A tryptophan lying in a β-strand stands out at this site on a gammaproteobacterial helix-destabilizing protein, a surface that mixes aromatic, aliphatic and charged side chains. The binder is a nanobody.

Target: MIRALVTGTLHNDPQARTSQNGKPFTTGKLKADATENGIVWVSLIGFQETGERLAALKAGQAISISGRAKLTAWLDKAGDPQAGLDVVIDELVTLRPKPKPKTEPAQAGFDDELTI

Starting nanobody: EVQLVESGGGLVQPGGSLRLSCAASGFIFGISFTYWVRQAPGKGLEWVSEIFEFDDETKYPQSVRGRFTISRDNAKNTLYLQMNSLRPEDTAVYYCAKQVWSPRGGDDDDTIYVRGQGTLVTVSS

Here is the predicted structure of the unmutated complex.
């Protein structure tokens, strides 16, 4: 068994999906910087709670994922061999939480909250 | 290109057994689900087994649970369906099918679905 921890950015919005037996899951594609080799593409699949957390994310978000991994290979459109990783995620962390806008005082009740 | 070819169908008496084979070519293993599905006369497609090829986890609908077993032989790139205690309602064309989430670089096409041409199973006395 290979386990991987990979940091990168989501290439596209993750997609909630259903298998032929009705099992929900989420797929995503992570772009990882392999330095001298440029980009390593990582295909993500998540189930249950981890899948729901993945589905809530958007393209461009930086995340760290870990899980069971396998190497994959394919021929690209030019016929050249390519390699990547497939990861069944069991842990997911957003690396840079987006700041929540503290812009609208839509309700004055925030200042009225009493700690008892 | 991915191709799937089923074999092993035939005529069998109720209570009998058959083993179906699905020969695959051009596959990339990884994040994929592989299925046996069937189509009885005048009916739609019904899944009868699933294997998650990443960890070999198997699933079955209640109609076949305990009677059907999906398995694979990676060295031969072949999927099997062992069918035991066959019943007349199991009569159908059986297909193997593969649903793959593509690991193809930056391309947006991340779904491949392929199904073979099928093999007929007839359960009759």
């Amino acid at each position: 068994m290979i386990r991987a921890l990979v940091t990168g950015t989501l290439h596209n919005d993750p997609q909630a999906r259903t298998s032929q037996n009705g099992k929900p899951f989420t797929t995503g594609k992570l772009k990882a910087d392999a330095t001298e080799n440029g980009i390593v593409w990582v295909s993500l699949i998540g189930f249950q709670e981890t899948g729901e957390r993945l589905a809530a994310l958007k393209a461009g978000q930086a995340i760290s994922i870990s899980g069971r991994a396998k190497l994959t290979a394919w021929l690209d459109k030019a016929g050249d061999p390519q390699a990547g990783l497939d990861v069944v995620i069991d842990e997911l962390v957003t690396l840079r939480p987006k700041p929540k806008p503290k812009t609208e005082p839509a309700q004055a009740g925030f200042d009225d909250e009493l700690t008892i | 290109e991915v191709q799937l070819v089923e074999s092993g169908g035939g005529l069998v008496q109720p209570g009998g057994s058959l083993r179906l084979s699905c020969a695959a070519s051009g596959f990339i293993f990884g994040i994929s689900f592989t299925y046996w599905v069937r189509q009885a006369p005048g009916k739609g497609l019904e899944w009868v087994s699933e294997i998650f090829e990443f960890d070999d986890e198997t699933k079955y609908p209640q109609s076949v649970r305990g009677r059907f077993t999906i398995s694979r032989d990676n060295a031969k790139n072949t999927l099997y369906l062992q069918m035991n205690s066959l019943r007349p309602e199991d009569t159908a064309v059986y297909y193997c099918a593969k649903q793959v989430w593509s690991p193809r670089g930056g391309d947006d096409d991340d779904t491949i679905y392929v199904r073979g041409q099928g093999t007929l199973v007839t359960v009759s006395s």

Structures and outcomes alike are computed rather than measured, so every verdict on binding is a prediction drawn from a modelled interface. Numbering runs sequentially along each chain, with no antibody scheme. Every edit is made to the nanobody, and each variant is compared with the baseline, the best design so far.

Phe29 in CDR1 has no consistent contact with the target. What does Phe29→Pro do?

Prediction: The edit is predicted to boost binding and joins the baseline. Pro29 rests against target Trp74, although binder Asp107 loses its backbone hydrogen bond to target Lys29. Proline may shape the loop so that its ring meets the indole.

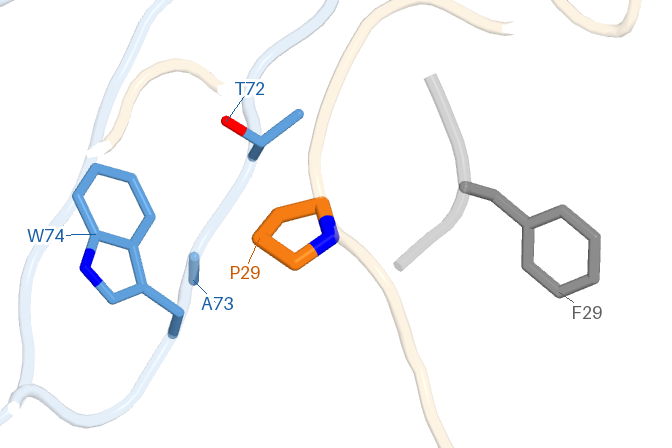
Phe29→Pro near target Thr72, Ala73 and Trp74, with the old side chain gray, the new one orange and target residues blue. In every panel, a dashed line is a polar contact in that particular model; the text follows the consensus of the predictions, so the two can differ.

Tyr35 in CDR1 lies against target Gln20 and hydrogen-bonds to its backbone. How does Tyr35→Glu fare?

Prediction: It ranks worse and is dropped. Glu35 still touches Gln20 but lacks the hydrogen bond, and binder Pro29 leaves target Trp74. Glutamate is shorter and normally cannot donate a hydrogen bond, which probably suits this target loop less well.

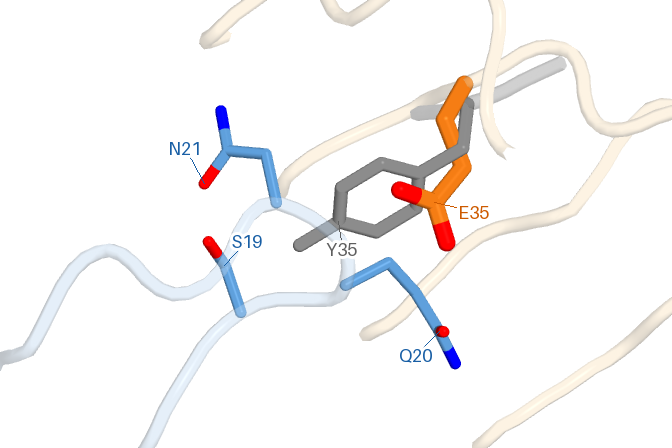
Tyr35→Glu beside target Ser19, Gln20 and Asn21.

Phe52 in CDR2 contacts target Phe47 and Val88. What follows from Phe52→Leu?

Prediction: The modelled interaction gets weaker, so Phe52 stays. Leucine keeps the contact with Phe47 but loses Val88, suggesting that it takes the larger ring to span this hydrophobic patch.

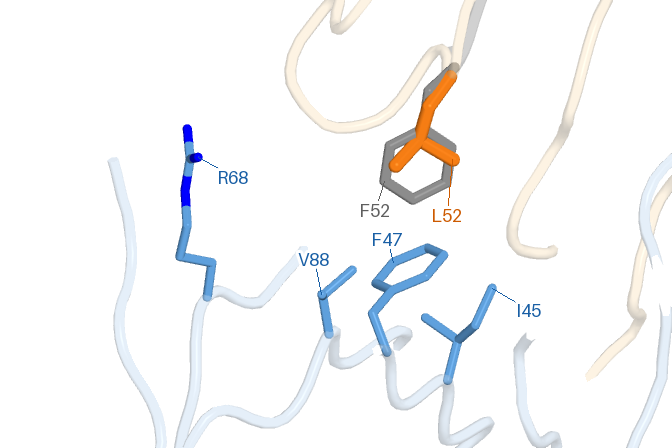
Phe52→Leu among target Ile45, Phe47, Arg68 and Val88.

Gly106 in CDR3 hydrogen-bonds through its backbone to target His11. What is the effect of Gly106→Pro?

Prediction: The ranking is about the same, and the baseline stands. Pro106 keeps the bond and leans on target His11 and Trp41, while binder Arg104 loses a backbone hydrogen bond to target Lys29. These changes may cancel.

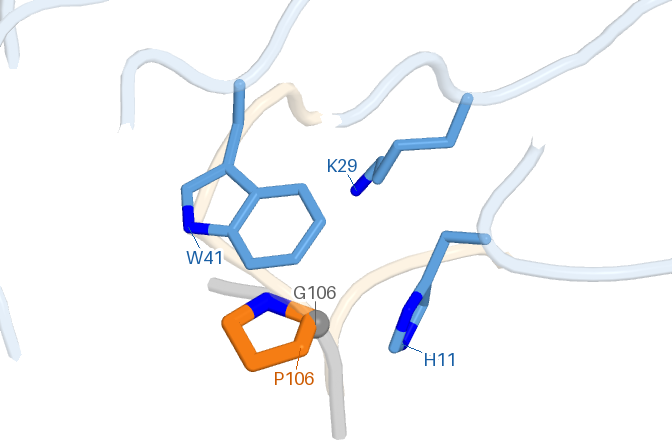
Gly106→Pro with target His11, Lys29 and Trp41.

Trp101 in CDR3 sits against target Arg17, Phe25 and Thr27. What happens with Trp101→Tyr?

Prediction: A large predicted gain makes this the baseline. Tyr101 keeps those contacts and adds a backbone hydrogen bond to target Ser43, while binder Pro103 settles against target Trp41 and Ser43. The smaller ring may let CDR3 seat better on the strands, outweighing hydrogen bonds lost at binder Tyr35 and Gly106.

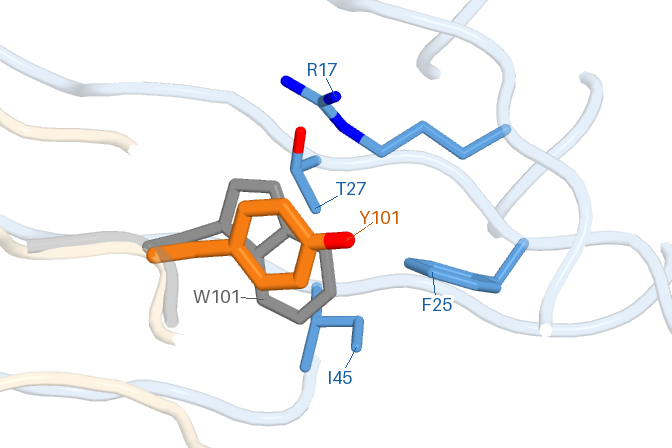
Trp101→Tyr with target Arg17, Phe25, Thr27 and Ile45.

Tyr35 touches target Gln20. Phe54 in CDR2 contacts target Arg68, Ala69, Lys70, Asp86 and Val88, with a backbone hydrogen bond to Lys70. How does Tyr35→Thr/Phe54→Trp compare?

Prediction: The variant ranks far worse, and neither edit is kept. Both new residues retain the old contacts, and Trp54 adds target Val87. However, binder Ile31 loses target Ser43 and Leu44, and binder Pro29 loses target Trp74. CDR1 may be displaced, but neither edit can be singled out as the cause.

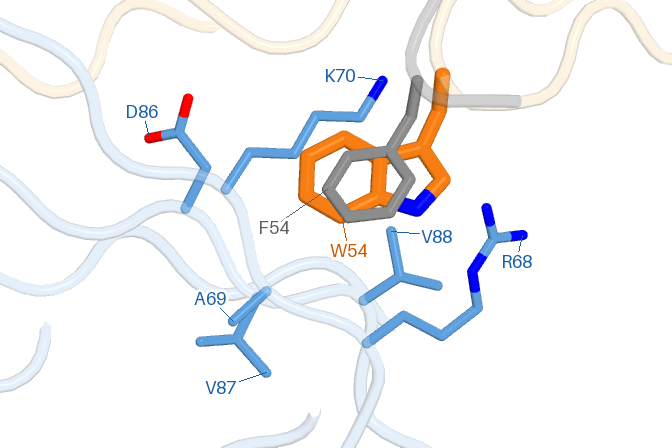
Phe54→Trp among target Arg68, Ala69, Lys70, Asp86, Val87 and Val88.

Tyr101 contacts target Arg17, Phe25 and Thr27, and its backbone bonds to target Ser43. What does Tyr101→His do?

Prediction: This variant is less likely to bind, by the model, so tyrosine remains. His101 touches target Thr27 and Ser43 and hydrogen-bonds to the target backbone at Gly28 and Leu44, but no longer reaches Arg17 or Phe25. The new polar bonds apparently cannot make up for a smaller, less hydrophobic ring.

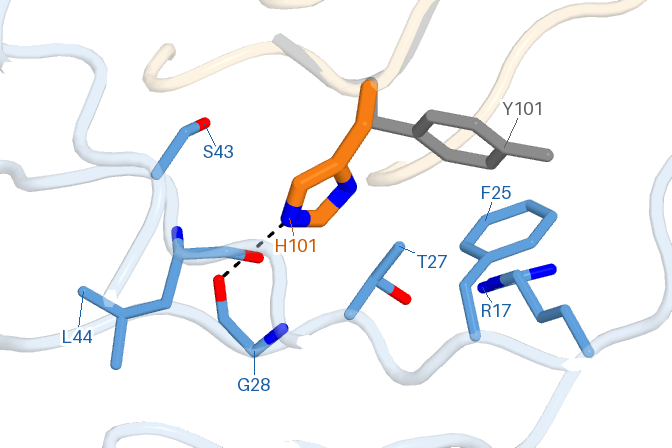
Tyr101→His with target Arg17, Phe25, Thr27, Gly28, Ser43 and Leu44.

In CDR3, Gln99 has no lasting target contact, and Gly105 only grazes target Lys29, Trp41 and Trp74. What comes of Gln99→Trp/Gly105→Pro?

Prediction: The modelled interaction gets stronger, and both edits enter the baseline. Trp99 takes over target Arg17 and Phe25 from binder Tyr101, which now hydrogen-bonds to the backbone of target Gly28. Pro105 nestles against target Trp41 and Trp74, while binder Pro29 leaves Trp74. Both new rings plausibly suit their aromatic neighbours, though their separate contributions are unknown.

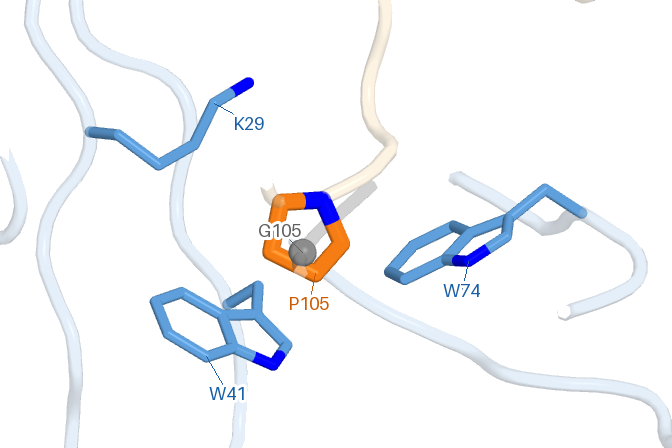
Gly105→Pro beside target Lys29, Trp41 and Trp74.

Gly106 now just brushes target His11 and Asn12, and Tyr113 in CDR3 skims target Gln20. Where does Gly106→Leu/Tyr113→Val rank?

Prediction: It comes out roughly level and is not kept. Leu106 hardly reaches His11, and Val113 has no regular partner. Both side chains seem peripheral to the interface.

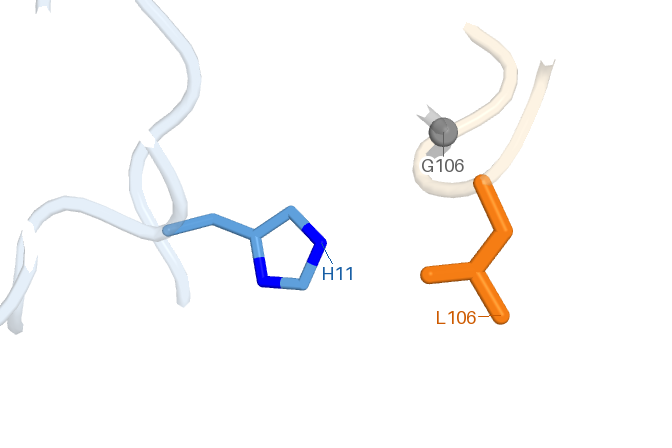
Gly106→Leu near target His11.

With Gly106 still at the edge of target His11 and Asn12, what does Gly106→Ser do?

Prediction: Expected binding is essentially unchanged, so glycine stays. Ser106 forms backbone hydrogen bonds to both residues, but these may merely replace bonds to water.

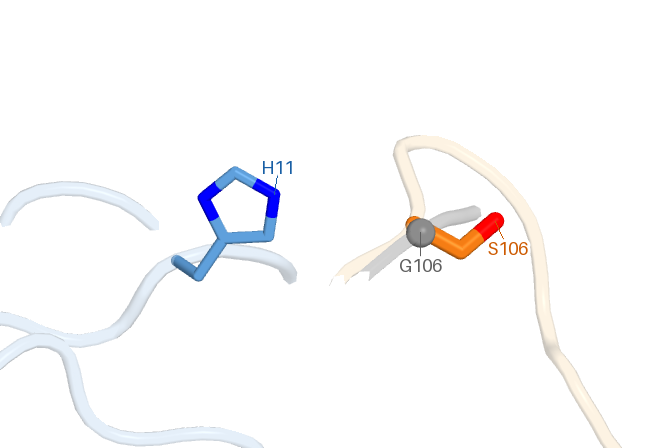
Gly106→Ser near target His11.

Glu53 in CDR2 makes only glancing contact with target Lys70. How does Glu53→Gln fare?

Prediction: There is no clear predicted gain or loss, and the baseline holds. Gln53 is just as loosely placed, suggesting that the negative charge contributes little despite the nearby lysine.

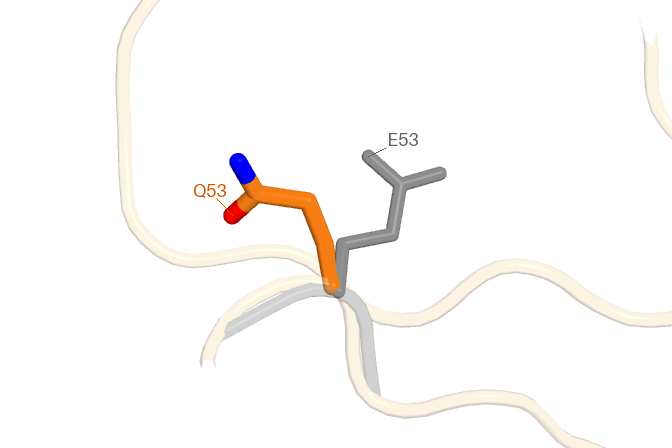
Glu53→Gln, with no target residue close enough to be drawn.

Pro29 now lightly touches target Ala73, while Pro105 lies against target Trp41 and Trp74. What follows from Pro29→Met/Pro105→Leu?

Prediction: The pair is predicted to diminish binding sharply and is discarded. The model cannot place this variant reliably, so contacts offer no explanation. Removing the prolines may loosen the loops, but either edit or both could be responsible.

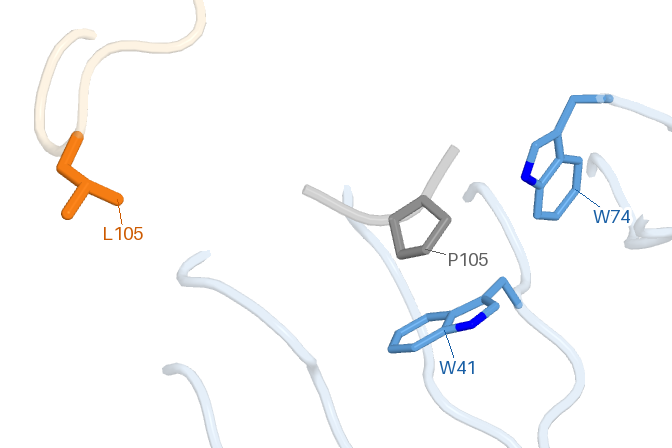
Pro105→Leu, laid onto the baseline's pose, with target Trp41 and Trp74.

Gly30 in CDR1 scarcely reaches target Asp86. What is the effect of Gly30→Pro?

Prediction: It ranks about the same and is not carried forward. Pro30 meets target Lys70 and Asp86, and binder Phe27 meets target Thr72 and Ala73. The added contacts leave the flat result unexplained.

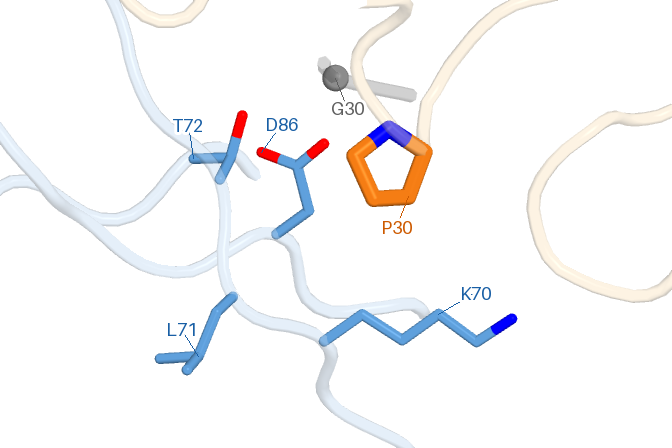
Gly30→Pro with target Lys70, Leu71, Thr72 and Asp86.

Phe54 sits among target Met1, Arg68, Ala69, Lys70, Asp86 and Val88, its backbone bonded to Lys70. What happens with Phe54→Val?

Prediction: The result is a predicted loss, and Phe54 stays. Valine retains only Val88 and loses the hydrogen bond. Its short, branched side chain probably leaves most of this patch uncovered.

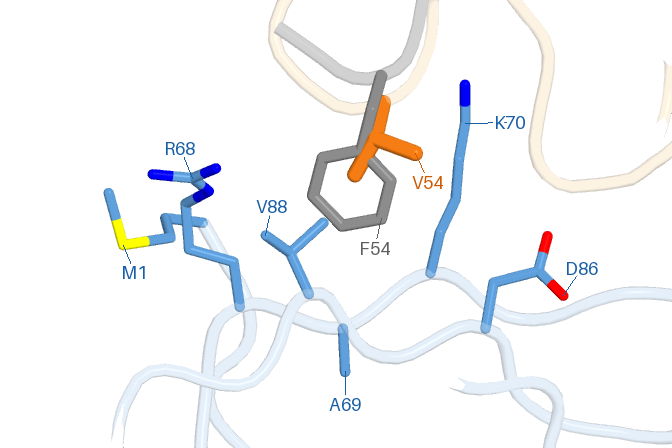
Phe54→Val among target Met1, Arg68, Ala69, Lys70, Asp86 and Val88.

Phe54 occupies that same patch, while Tyr101 contacts target Thr27, Gly28, Lys29 and Ser43 and bonds to the Gly28 backbone. How does Phe54→Tyr/Tyr101→Asn compare?

Prediction: By the model, this variant is far less likely to bind, and it is set aside. Tyr54 loses target Met1, Ala69 and Asp86. Asn101 touches target Thr27 and Ile45 and bonds to the target backbone at Leu44, giving up its other partners. An awkward hydroxyl at 54, the missing ring at 101, or both may account for the drop.

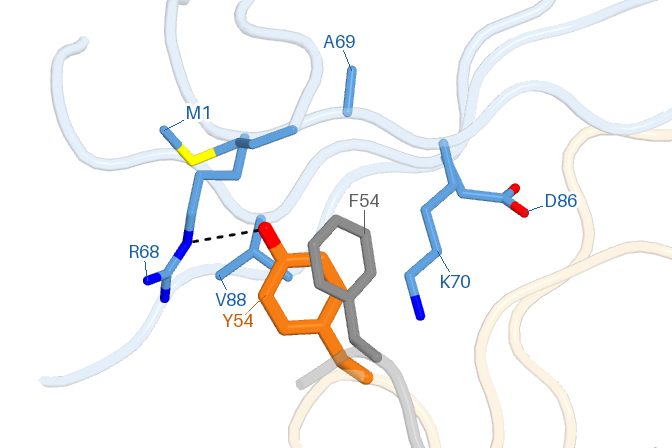
Phe54→Tyr among target Met1, Arg68, Ala69, Lys70, Asp86 and Val88.

Asp107 in CDR3 has only marginal contact with target Asn12. What does Asp107→Thr do?

Prediction: The modelled interaction holds about steady, and the baseline is retained. Thr107 gains a backbone hydrogen bond to Asn12 while binder Ile31 loses one to target Asp86, possibly an even trade.

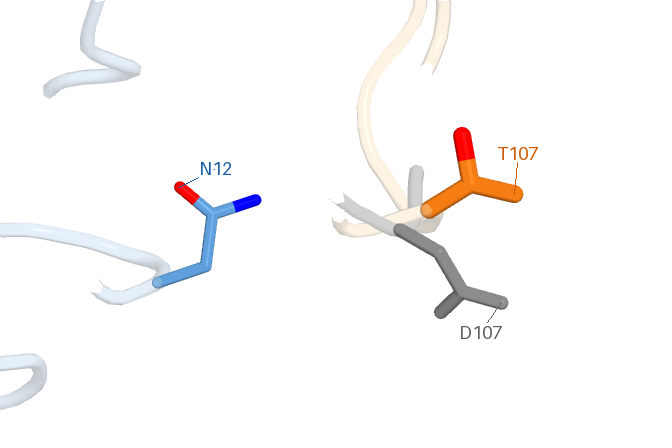
Asp107→Thr near target Asn12.

The best design overall carries Phe29→Pro/Gln99→Trp/Trp101→Tyr/Gly105→Pro. It ranks far better than the start, and its interface is predicted with confidence.

Best design: EVQLVESGGGLVQPGGSLRLSCAASGFIPGISFTYWVRQAPGKGLEWVSEIFEFDDETKYPQSVRGRFTISRDNAKNTLYLQMNSLRPEDTAVYYCAKWVYSPRPGDDDDTIYVRGQGTLVTVSS

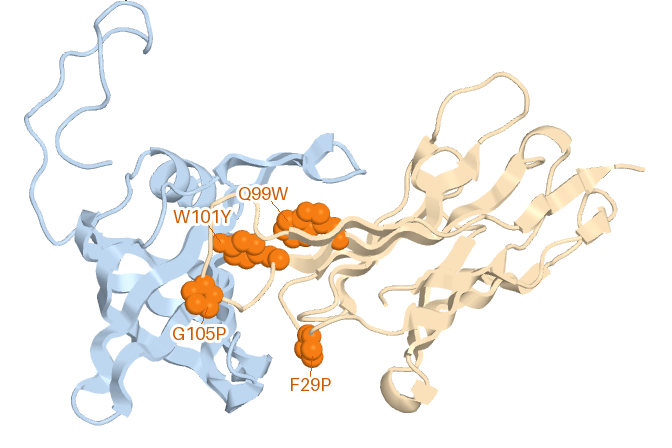
The final complex, with the target pale blue, the binder pale orange and side chains that differ from the start as orange spheres.

Against this target, the predictions favor aromatic rings sized to their patches of the strands. In CDR2, that means phenylalanine at 52, spanning target Phe47 and Val88, and at 54, beside target Arg68 and Lys70. In CDR3, it means tyrosine at 101, near target Thr27 and Ser43, where both tryptophan and histidine rank worse. Trp99 and Pro105 are favored as a pair, covering target Arg17 and Phe25 and the target's Trp41 and Trp74, respectively. In CDR1, the model prefers proline at 29 and tyrosine at 35, the latter facing target Gln20. Binder Ile31 and Phe33, never edited here, supply hydrophobic contact around target Ile45.

The predictions argue against smaller aliphatic residues at binder positions 52 and 54, glutamate at 35, and replacing Pro29 and Pro105 together. Tryptophan and tyrosine at 54 are suspect, though each appears only alongside another edit. The edits tried at 30, 53, 106, 107 and 113 make little predicted difference even when they add contacts, so fit in the core appears to matter more than extra contact at the rim.